# Mutating a helical minibinder against an SMI1/KNR4 family protein

The target, an SMI1/KNR4 family protein from Actinomycetes: MYINNNSILGGPVMVADVAEVLESFREFEEPRDGLGDNPFKLGCSLSAPASVAEVDACWTGGVPDELRLLWSTSRNSRLFEDVDYGQWGLVLLSPEDAVTRTAEFRSARPDDAAPGDIVIGEFLGDLELLVVAEDGTGVLVVLPLDVRGDWYRAAPTLAAFLLRYRESLGDKYWESGVSPA

The starting binder, 92 residues long: RIEDYIDALQEQLDIFEFILEEMKDADPGDRRKLRAALFVIHEQLEKEIDRLEEKLENSDEDNDDFIEELEEFKEELEEWMDEVEEMMRRDR

This is the structural model for those sequences.
């Protein structure tokens, strides 16, 4: 093919469907000790899908396509959850819980929260949040006591976040200082 | 609100104590796993407490009572970690 800079982007195409990636977490439904050097017994669970009517009732102004895919796959999910003590893992919120948590986030963080930011998850064992940023900035991990400039940009898209989170077996990979590619 | 953060920290401390009590009755192999879990919880708690204290100390408001409470959390956590490490020494 051509000798051009597009060949730098010619590695594996990581265009992953949120639904496909989320479903792949079912591989970890049986909780396991020793997953990825983590000391907790970790497992994943997905619920029945949310209906289009449920999502539309919660989000009357519409939602980004990735969130519609998220909720149409599983209303709520628990990914790499510490099943014994609840001190590790990620809870992906239902459409209704995401509305509530987003409203709380905007109220509590008026100088940092952008109008279109959506809280879609809560990390267990700490107070960090998973947020899809309005402007296509990406998926953020919100630190509760730090300003927006200090938050982690964990991935450029929700699908990319979920893929990398699964490949990391629930590790907080964004803390190693490597930006998603 | 500050009280909500302190309540969340107290809940995490209660979970730490629960696991510590389980550790007392565990065999040495299980104790090693529980110690690793307590270390993760300890690191998270210390980071959150230290960050909250920093915010309160840098505030224009008088937060001395909250800071004192957080220092008590740190003392309790340190005492519990000492207990954890003593159990590990006896196992060796």
């Amino acid at each position: 093919m051509y000798i051009n800079n597009n060949s730098i982007l010619g590695g594996p195409v990581m265009v992953a469907d949120v639904a496909e990636v989320l479903e792949s977490f079912r591989e970890f439904e049986e909780p396991r000790d020793g997953l990825g050097d983590n000391p907790f017994k970790l497992g994943c669970s997905l619920s029945a899908p949310a209906s289009v009517a449920e999502v539309d009732a919660c989000w009357t102004g519409g939602v980004p396509d990735e969130l519609r895919l998220l909720w149409s796959t599983s209303r709520n999910s628990r990914l790499f959850e510490d099943v014994d003590y609840g001190q590790w893992g990620l809870v992906l919120l239902s459409p209704e819980d995401a509305v509530t948590r987003t409203a709380e986030f905007r109220s509590a963080r008026p100088d940092d929260a952008a109008p279109g930011d959506i809280v879609i998850g809560e990390f267990l064992g700490d107070l960090e949040l998973l947020v899809v940023a309005e402007d296509g900035t990406g998926v953020l991990v919100v630190l509760p006591l730090d300003v927006r400039g200090d938050w982690y940009r964990a991935a450029p898209t929700l699908a990319a976040f979920l893929l990398r989170y699964r490949e990391s077996l629930g590790d907080k990979y964004w803390e190693s200082g490597v930006s998603p590619a | 609100r500050i009280e909500d953060y302190i309540d969340a920290l107290q809940e995490q401390l209660d979970i730490f104590e629960f696991i510590l009590e389980e550790m007392k009755d565990a065999d040495p192999g299980d104790r090693r796993k529980l110690r690793a879990a307590l270390f993760v919880i300890h690191e998270q708690l210390e980071k959150e407490i230290d960050r909250l204290e920093e915010k309160l100390e840098n505030s224009d408001e008088d937060n001395d009572d909250f800071i004192e409470e957080l220092e008590e959390f740190k003392e309790e956590l340190e005492e519990w970690m000492d207990e954890v490490e003593e159990m590990m020494r006896r196992d060796r």

The site is made of target loops. Binder helices 1 and 2 cover a ring-rich patch (Pro39, Phe40, Tyr85, Trp88), a polar middle (Gln87, Gly125, Asp126) and a nonpolar patch (Leu127, Pro144, Leu145) bordered by Asp146.

All complexes here are modeled, and all outcomes are predicted rather than measured. Each round mutates the template, the best design so far. Mutated residues belong to the binder, and their contact partners to the target.

## Round 1: Ile19 to Met, Gln44 to Arg

Ile19 rests on Tyr85, while Gln44 only grazes Gln87, Trp88, Gly125 and Asp126. The mutant scores above the start and becomes the template. Met19 keeps Tyr85, and Arg44 hydrogen-bonds to Gln87 and to the backbones of Gln87 and Gly125. Arginine's long reach and multiple donors probably suit these loops, though Met19 may contribute.

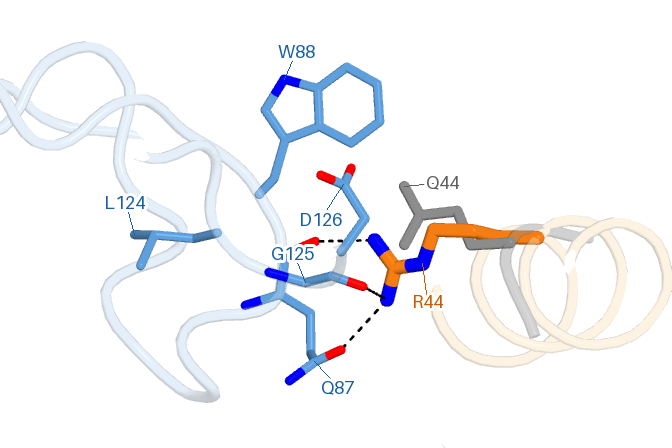
Gln44 to Arg near Gln87, Trp88, Gly125 and Asp126, with the old side chain gray, the new orange and target residues blue. In every panel, a dashed line is a polar contact in that particular model; only those that persist from model to model count as bonds in the text.

## Round 2: Glu22 to Met, Glu48 to Gln

Glu22 hydrogen-bonds to Tyr85, and Glu48 lies near the like-charged Asp126. The pair is predicted to be tolerated, and the template stays. Met22 has no steady contact, and Gln48 only brushes the target. Relieved repulsion may offset the lost bond, or neither may matter much.

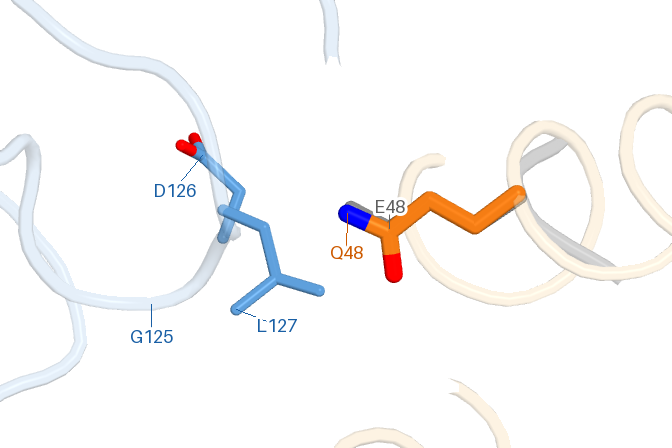
Glu48 to Gln beside Gly125, Asp126 and Leu127.

## Round 3: Tyr5 to Lys, Leu34 to Tyr

Tyr5 covers Leu127, Pro144 and Leu145; Leu34 meets Tyr85. This variant scores level with the template and is set aside. Lys5 loses Leu127 but keeps the others, plausibly through its hydrocarbon stem, while Tyr34 hydrogen-bonds to Tyr85.

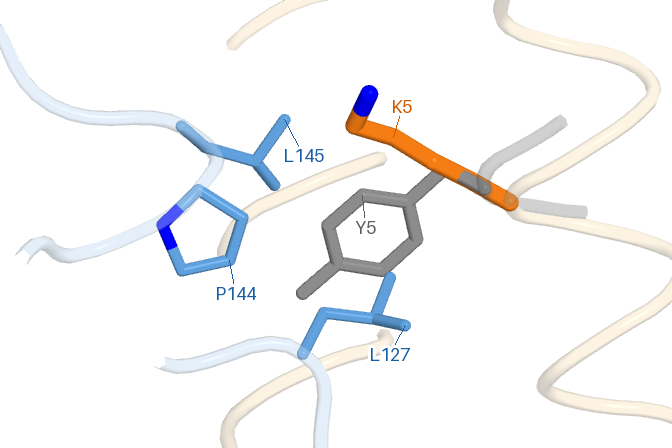
Tyr5 to Lys with Leu127, Pro144 and Leu145.

## Round 4: Glu22 to Asp, Arg51 to Ala

Glu22 bonds to Tyr85, while Arg51 lies against Leu145 and forms a salt bridge with Asp146. Predicted binding hardly moves, so the template stands. Asp22 keeps the bond, but Ala51 loses the bridge, which therefore looks dispensable.

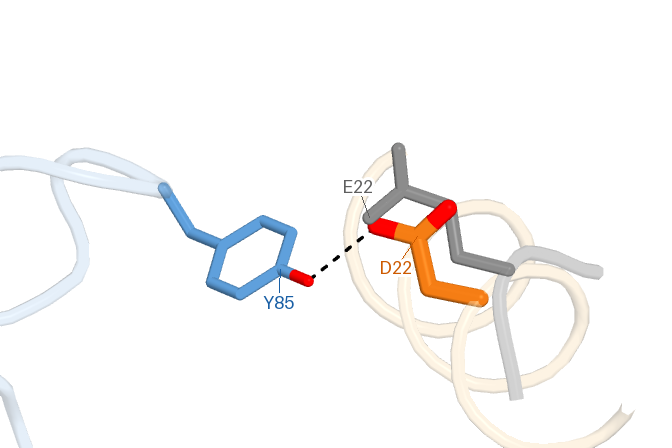
Glu22 to Asp beside Tyr85.

## Round 5: Ala8 to Phe, Ala36 to Lys, Ala37 to Gln

Ala8 touches Leu127, Ala36 skims Pro39, and Ala37 meets Phe40. Together the mutations are predicted to be advantageous, and all enter the template. Phe8 spans Asp126 and Leu127, Lys36 leans on Pro39, and Gln37 contacts Pro39 and Phe40 while hydrogen-bonding to the Pro39 backbone. The binder's Arg51 also gains a bond to the Leu145 backbone. Larger side chains probably fill space the alanines leave empty, but their shares cannot be separated.

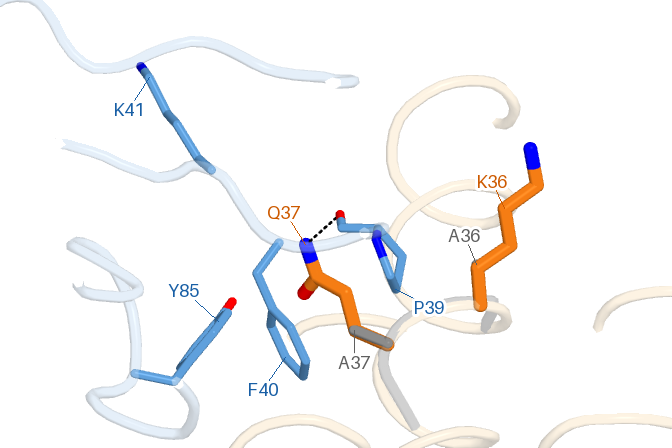
Ala37 to Gln and Ala36 to Lys near Pro39, Phe40, Lys41 and Tyr85.

## Round 6: Ile15 to Gly, Glu22 to Arg, Leu52 to Ile

Ile15 sits against Gln87, Glu22 bonds to Tyr85, and Leu52 meets Leu145. The result is a poorer predicted binder and is dropped. Arg22 and Ile52 keep their partners, whereas Gly15 loses Gln87. Glycine, which also tends to destabilize helices, is the likeliest cause.

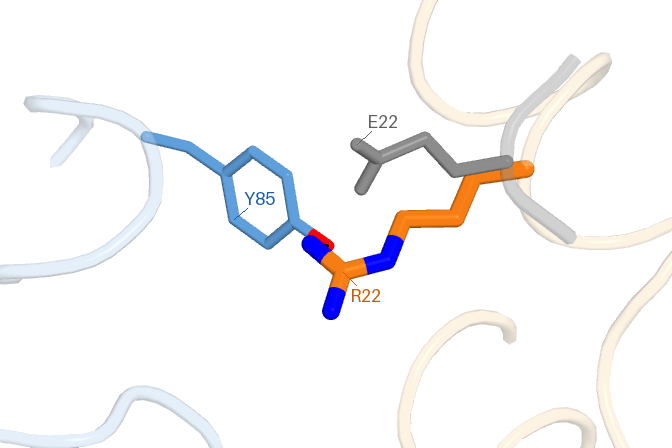
Glu22 to Arg next to Tyr85.

## Round 7: Arg1 to His, Ile41 to Leu, Arg51 to Met

Arg1 touches Ala108, Ile41 contacts Phe40 and Gln87, and Arg51 engages Leu145 and Asp146. The changes are predicted to be tolerated but are not kept. His1 loses contact, Leu41 preserves both partners, and Met51 retains only nonpolar contact with Leu145. Charge at 51 again seems optional.

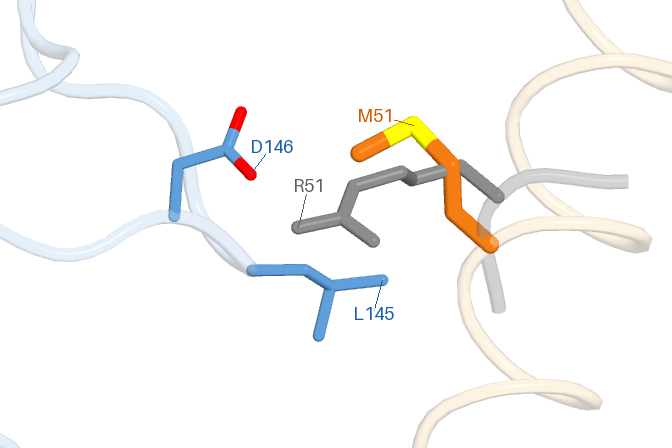
Arg51 to Met by Leu145 and Asp146.

## Round 8: Met19 to Tyr, Glu22 to Met, Gln37 to Met

Met19 and Glu22 contact Tyr85, and Gln37 bonds to the Pro39 backbone. The mutant scores below the template and is discarded. Tyr19 still meets Tyr85, but both new methionines give up hydrogen bonds, and the binder's Leu34 and Ile41 lose Tyr85 and Phe40, respectively. Since Met22 is tolerated in round 2, suspicion falls on the lost backbone bond or Tyr19's bulk.

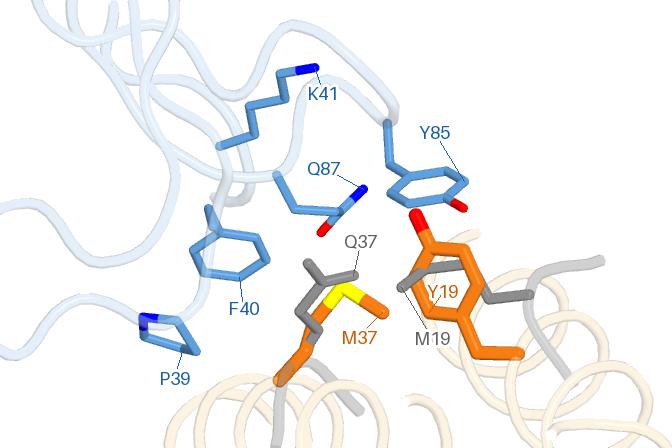
Gln37 to Met and Met19 to Tyr among Pro39, Phe40, Tyr85 and Gln87.

## Round 9: Glu22 to Trp, Arg51 to Ile, Leu52 to Pro

Glu22 bonds to Tyr85, Arg51 pairs with Asp146, and both Arg51 and Leu52 touch Leu145. The combination is predicted to be severely damaging and is rejected. Trp22 only grazes Tyr85, Ile51 keeps Leu145 alone, and Pro52 loses contact. Proline lacks the backbone NH a helix needs, so it probably distorts helix 2.

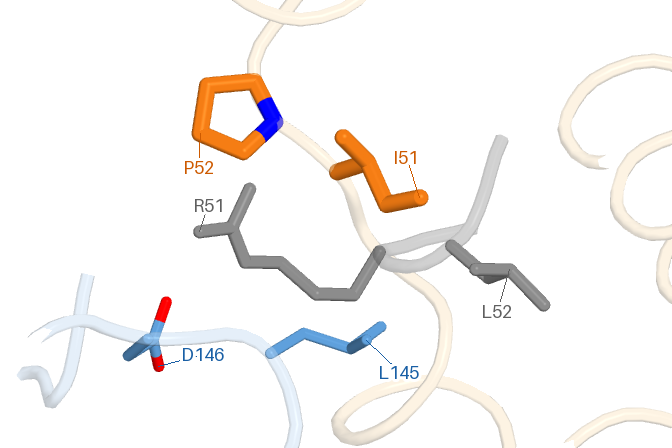
Arg51 to Ile and Leu52 to Pro opposite Leu145 and Asp146.

## Round 10: Ile41 to Met, Arg51 to Lys

Ile41 contacts Phe40 and Gln87; Arg51 engages Leu145 and Asp146. An equally good predicted binder results, leaving the template in place. Met41 loses Phe40, and Lys51 keeps the salt bridge without the backbone bond. Neither loss appears costly.

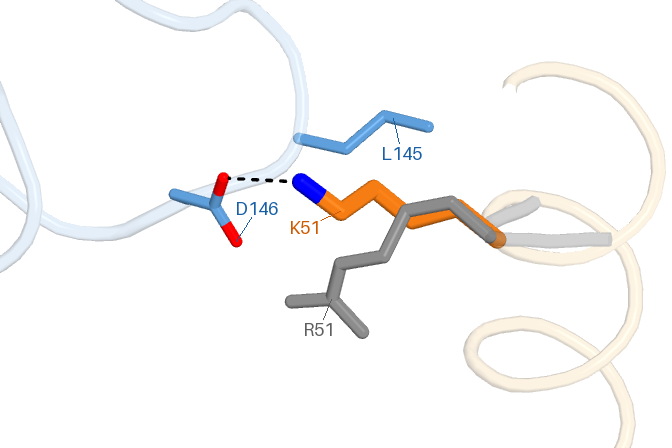
Arg51 to Lys with Leu145 and Asp146.

## Round 11: Leu34 to Tyr, Glu48 to Val

Leu34 rests on Tyr85, and Glu48 neighbors Asp126. The design scores alongside the template and is not adopted. Tyr34 again bonds to Tyr85, while Val48 just brushes Leu145. Removing the like charge brings no evident gain, suggesting the repulsion is mild.

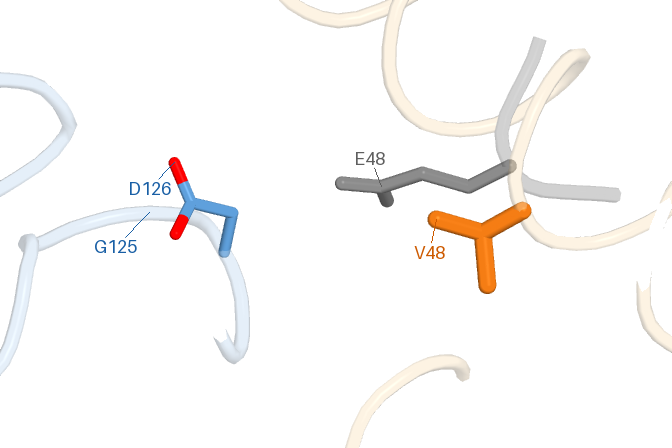
Glu48 to Val near Gly125 and Asp126.

## Round 12: Gln37 to Ile, Leu52 to Met

Gln37 bonds to the Pro39 backbone, and Leu52 lies against Leu145. The pair is predicted to be damaging, so the template holds. Both replacements keep their nonpolar contacts, but Ile37 cannot make the hydrogen bond. As in round 8, that loss may matter, although Met52 could share the blame.

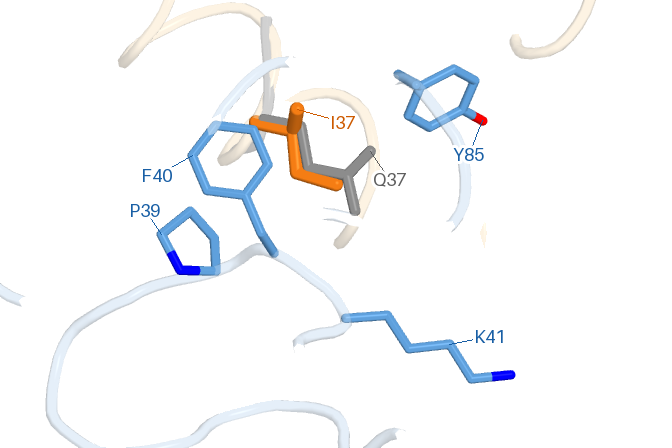
Gln37 to Ile facing Pro39, Phe40, Lys41 and Tyr85.

## Round 13: Tyr5 to Glu, Gln12 to Asp, Lys36 to Arg

Tyr5 covers the Leu127 patch, Gln12 bonds to Gln87 in this template, and Lys36 touches Pro39. This is a poorer predicted binder and is abandoned. The new residues keep their partners, so their contacts do not explain the drop, though the binder's Arg51 leaves Leu145. Added negative charge may suit a surface bearing Asp126 and Asp146 badly.

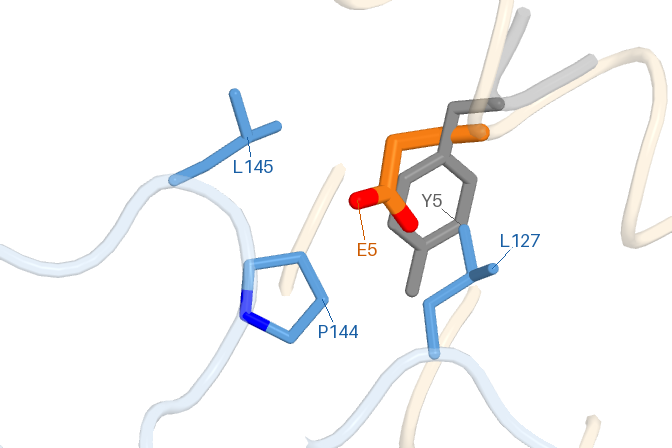
Tyr5 to Glu against Leu127, Pro144 and Leu145.

## Round 14: Arg1 to Tyr, Lys36 to Phe, Val40 to Asp

Arg1 touches Ala108, Lys36 meets Pro39, and Val40 sits on Pro39 and the target's Phe40. The variant scores below the template and is dropped. Tyr1 adds Arg109 and a bond to the Pro144 backbone, while Phe36 only skims Pro39. Asp40 presses a charge against nonpolar rings, and the cost of stripping away its water probably outweighs any gain.

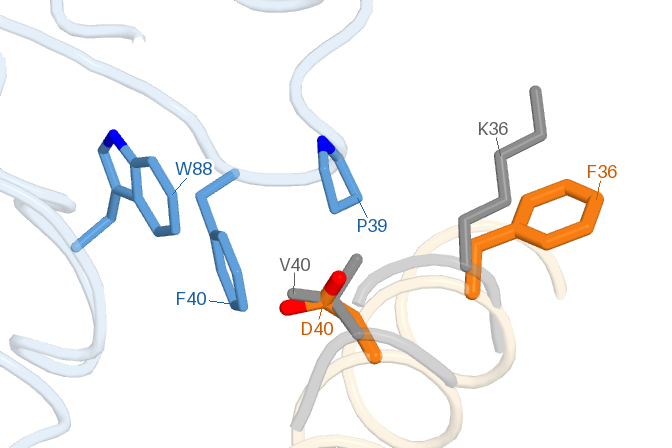
Val40 to Asp and Lys36 to Phe by Pro39, Phe40 and Trp88.

## Round 15: Val40 to Trp, Arg44 to His

Val40 contacts Pro39 and Phe40; Arg44 bonds to Gln87 and Gly125. These mutations are predicted to be damaging and are not retained. Trp40 adds Asn38 and Trp88, but the shorter His44 has no steady contact. Losing arginine's bonds is the likely cost, though tryptophan may also crowd the interface.

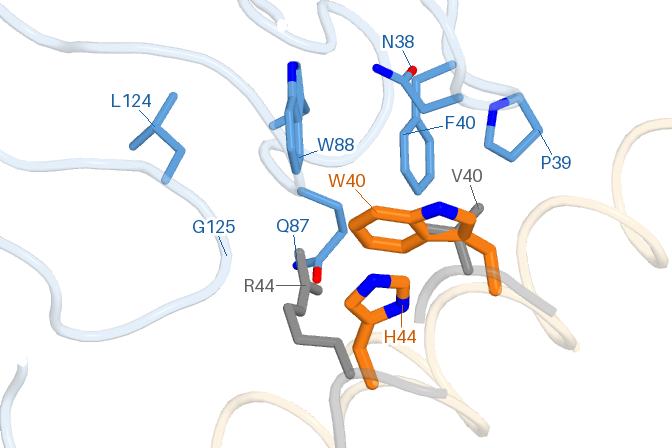
Val40 to Trp and Arg44 to His around Pro39, Phe40, Gln87, Trp88 and Gly125.

## Round 16: Arg1 to Gln, Phe18 to Tyr, Glu48 to Asp

Arg1 touches Ala108, Phe18 meets Tyr85, and Glu48 lies near Asp126. The mutant scores about even with the template, which remains. Tyr18 keeps Tyr85, Gln1 grazes Ala108, and Asp48 makes no steady contact. Positions 1 and 48 appear peripheral.

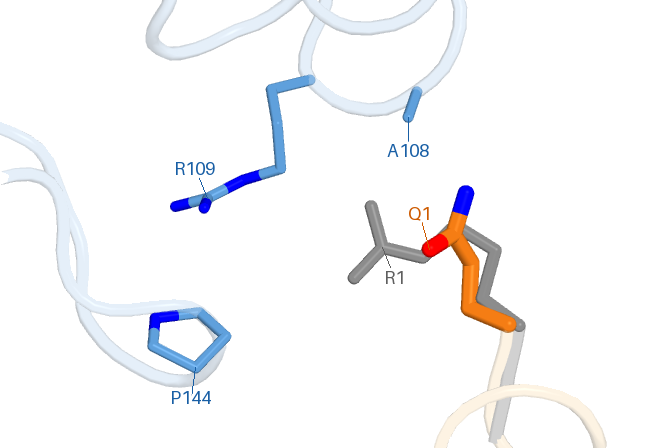
Arg1 to Gln near Ala108, Arg109 and Pro144.

## Round 17: Phe18 to Met, Lys36 to Leu

Phe18 lies against Tyr85, and Lys36 against Pro39. Both changes together are predicted to be tolerated, without displacing the template. The contacts persist, suggesting they need hydrocarbon surface more than a ring or a charge.

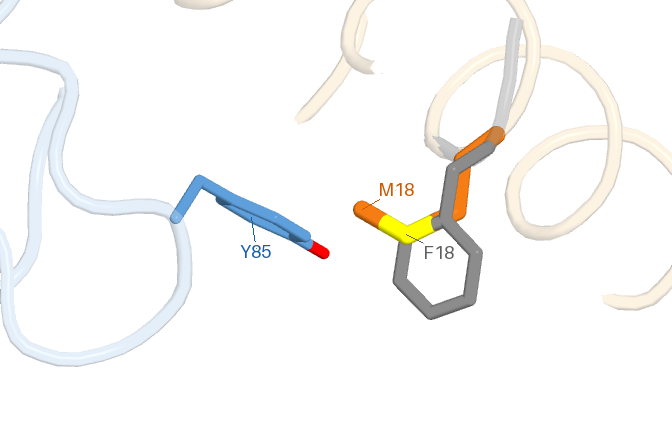
Phe18 to Met beside Tyr85.

## Round 18: Glu22 to Phe, Lys55 to Trp

Glu22 bonds to Tyr85, and Lys55 scarcely reaches Leu145. The result is a comparable predicted binder, and the template is unchanged. Phe22 only brushes Tyr85, while Trp55 settles on Leu145. The effects may cancel, or both may be small.

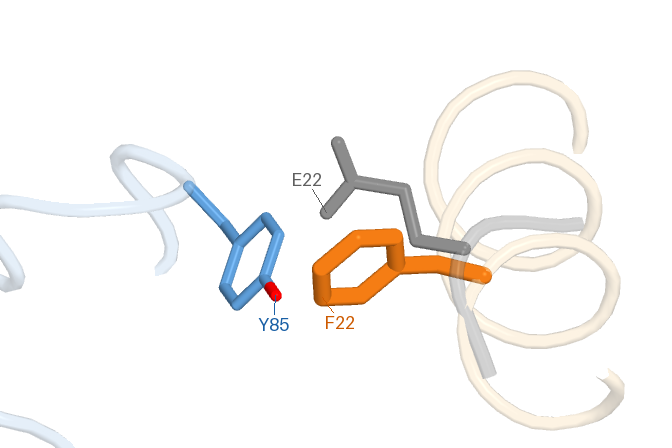
Glu22 to Phe next to Tyr85.

## The resulting design

The best design is the round 5 template: RIEDYIDFLQEQLDIFEFMLEEMKDADPGDRRKLRKQLFVIHERLEKEIDRLEEKLENSDEDNDDFIEELEEFKEELEEWMDEVEEMMRRDR

It carries Ala8 to Phe, Ile19 to Met, Ala36 to Lys, Ala37 to Gln and Gln44 to Arg. It is a far better predicted binder than the start, with a confidently modeled interface.

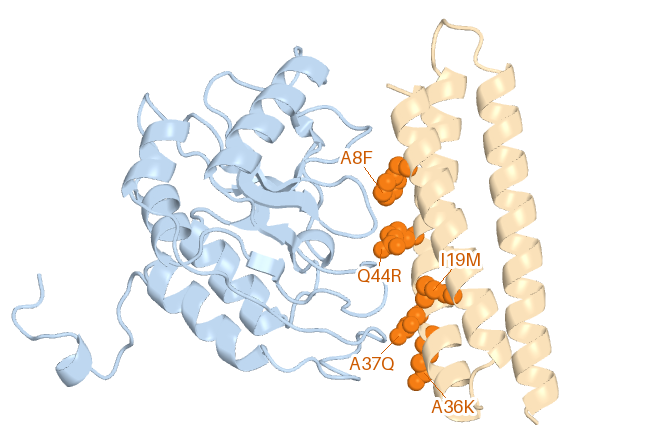
The final complex, with the target pale blue, the binder pale orange and the mutated side chains as orange spheres.

## What this target wants

The predictions favor hydrogen-bond donors that reach the target's loop backbones: Arg44 for Gln87 and Gly125, and Gln37 for Pro39. Around these, they favor nonpolar cover: Phe8 on Leu127, Ile15 on Gln87, Met19 on Tyr85, Val40 on Pro39 and Phe40, and Leu52 on Leu145. No position is tested alone, so these assignments are inferences.

Binder positions 1, 18, 22, 34, 36, 41, 48 and 51 each accept some substitution, and the salt bridge to Asp146 appears optional. The predictions argue against proline or glycine within the contact helices, acidic residues at 5, 12 or 40, and trading the donors at 37 and 44 for side chains that cannot make their bonds.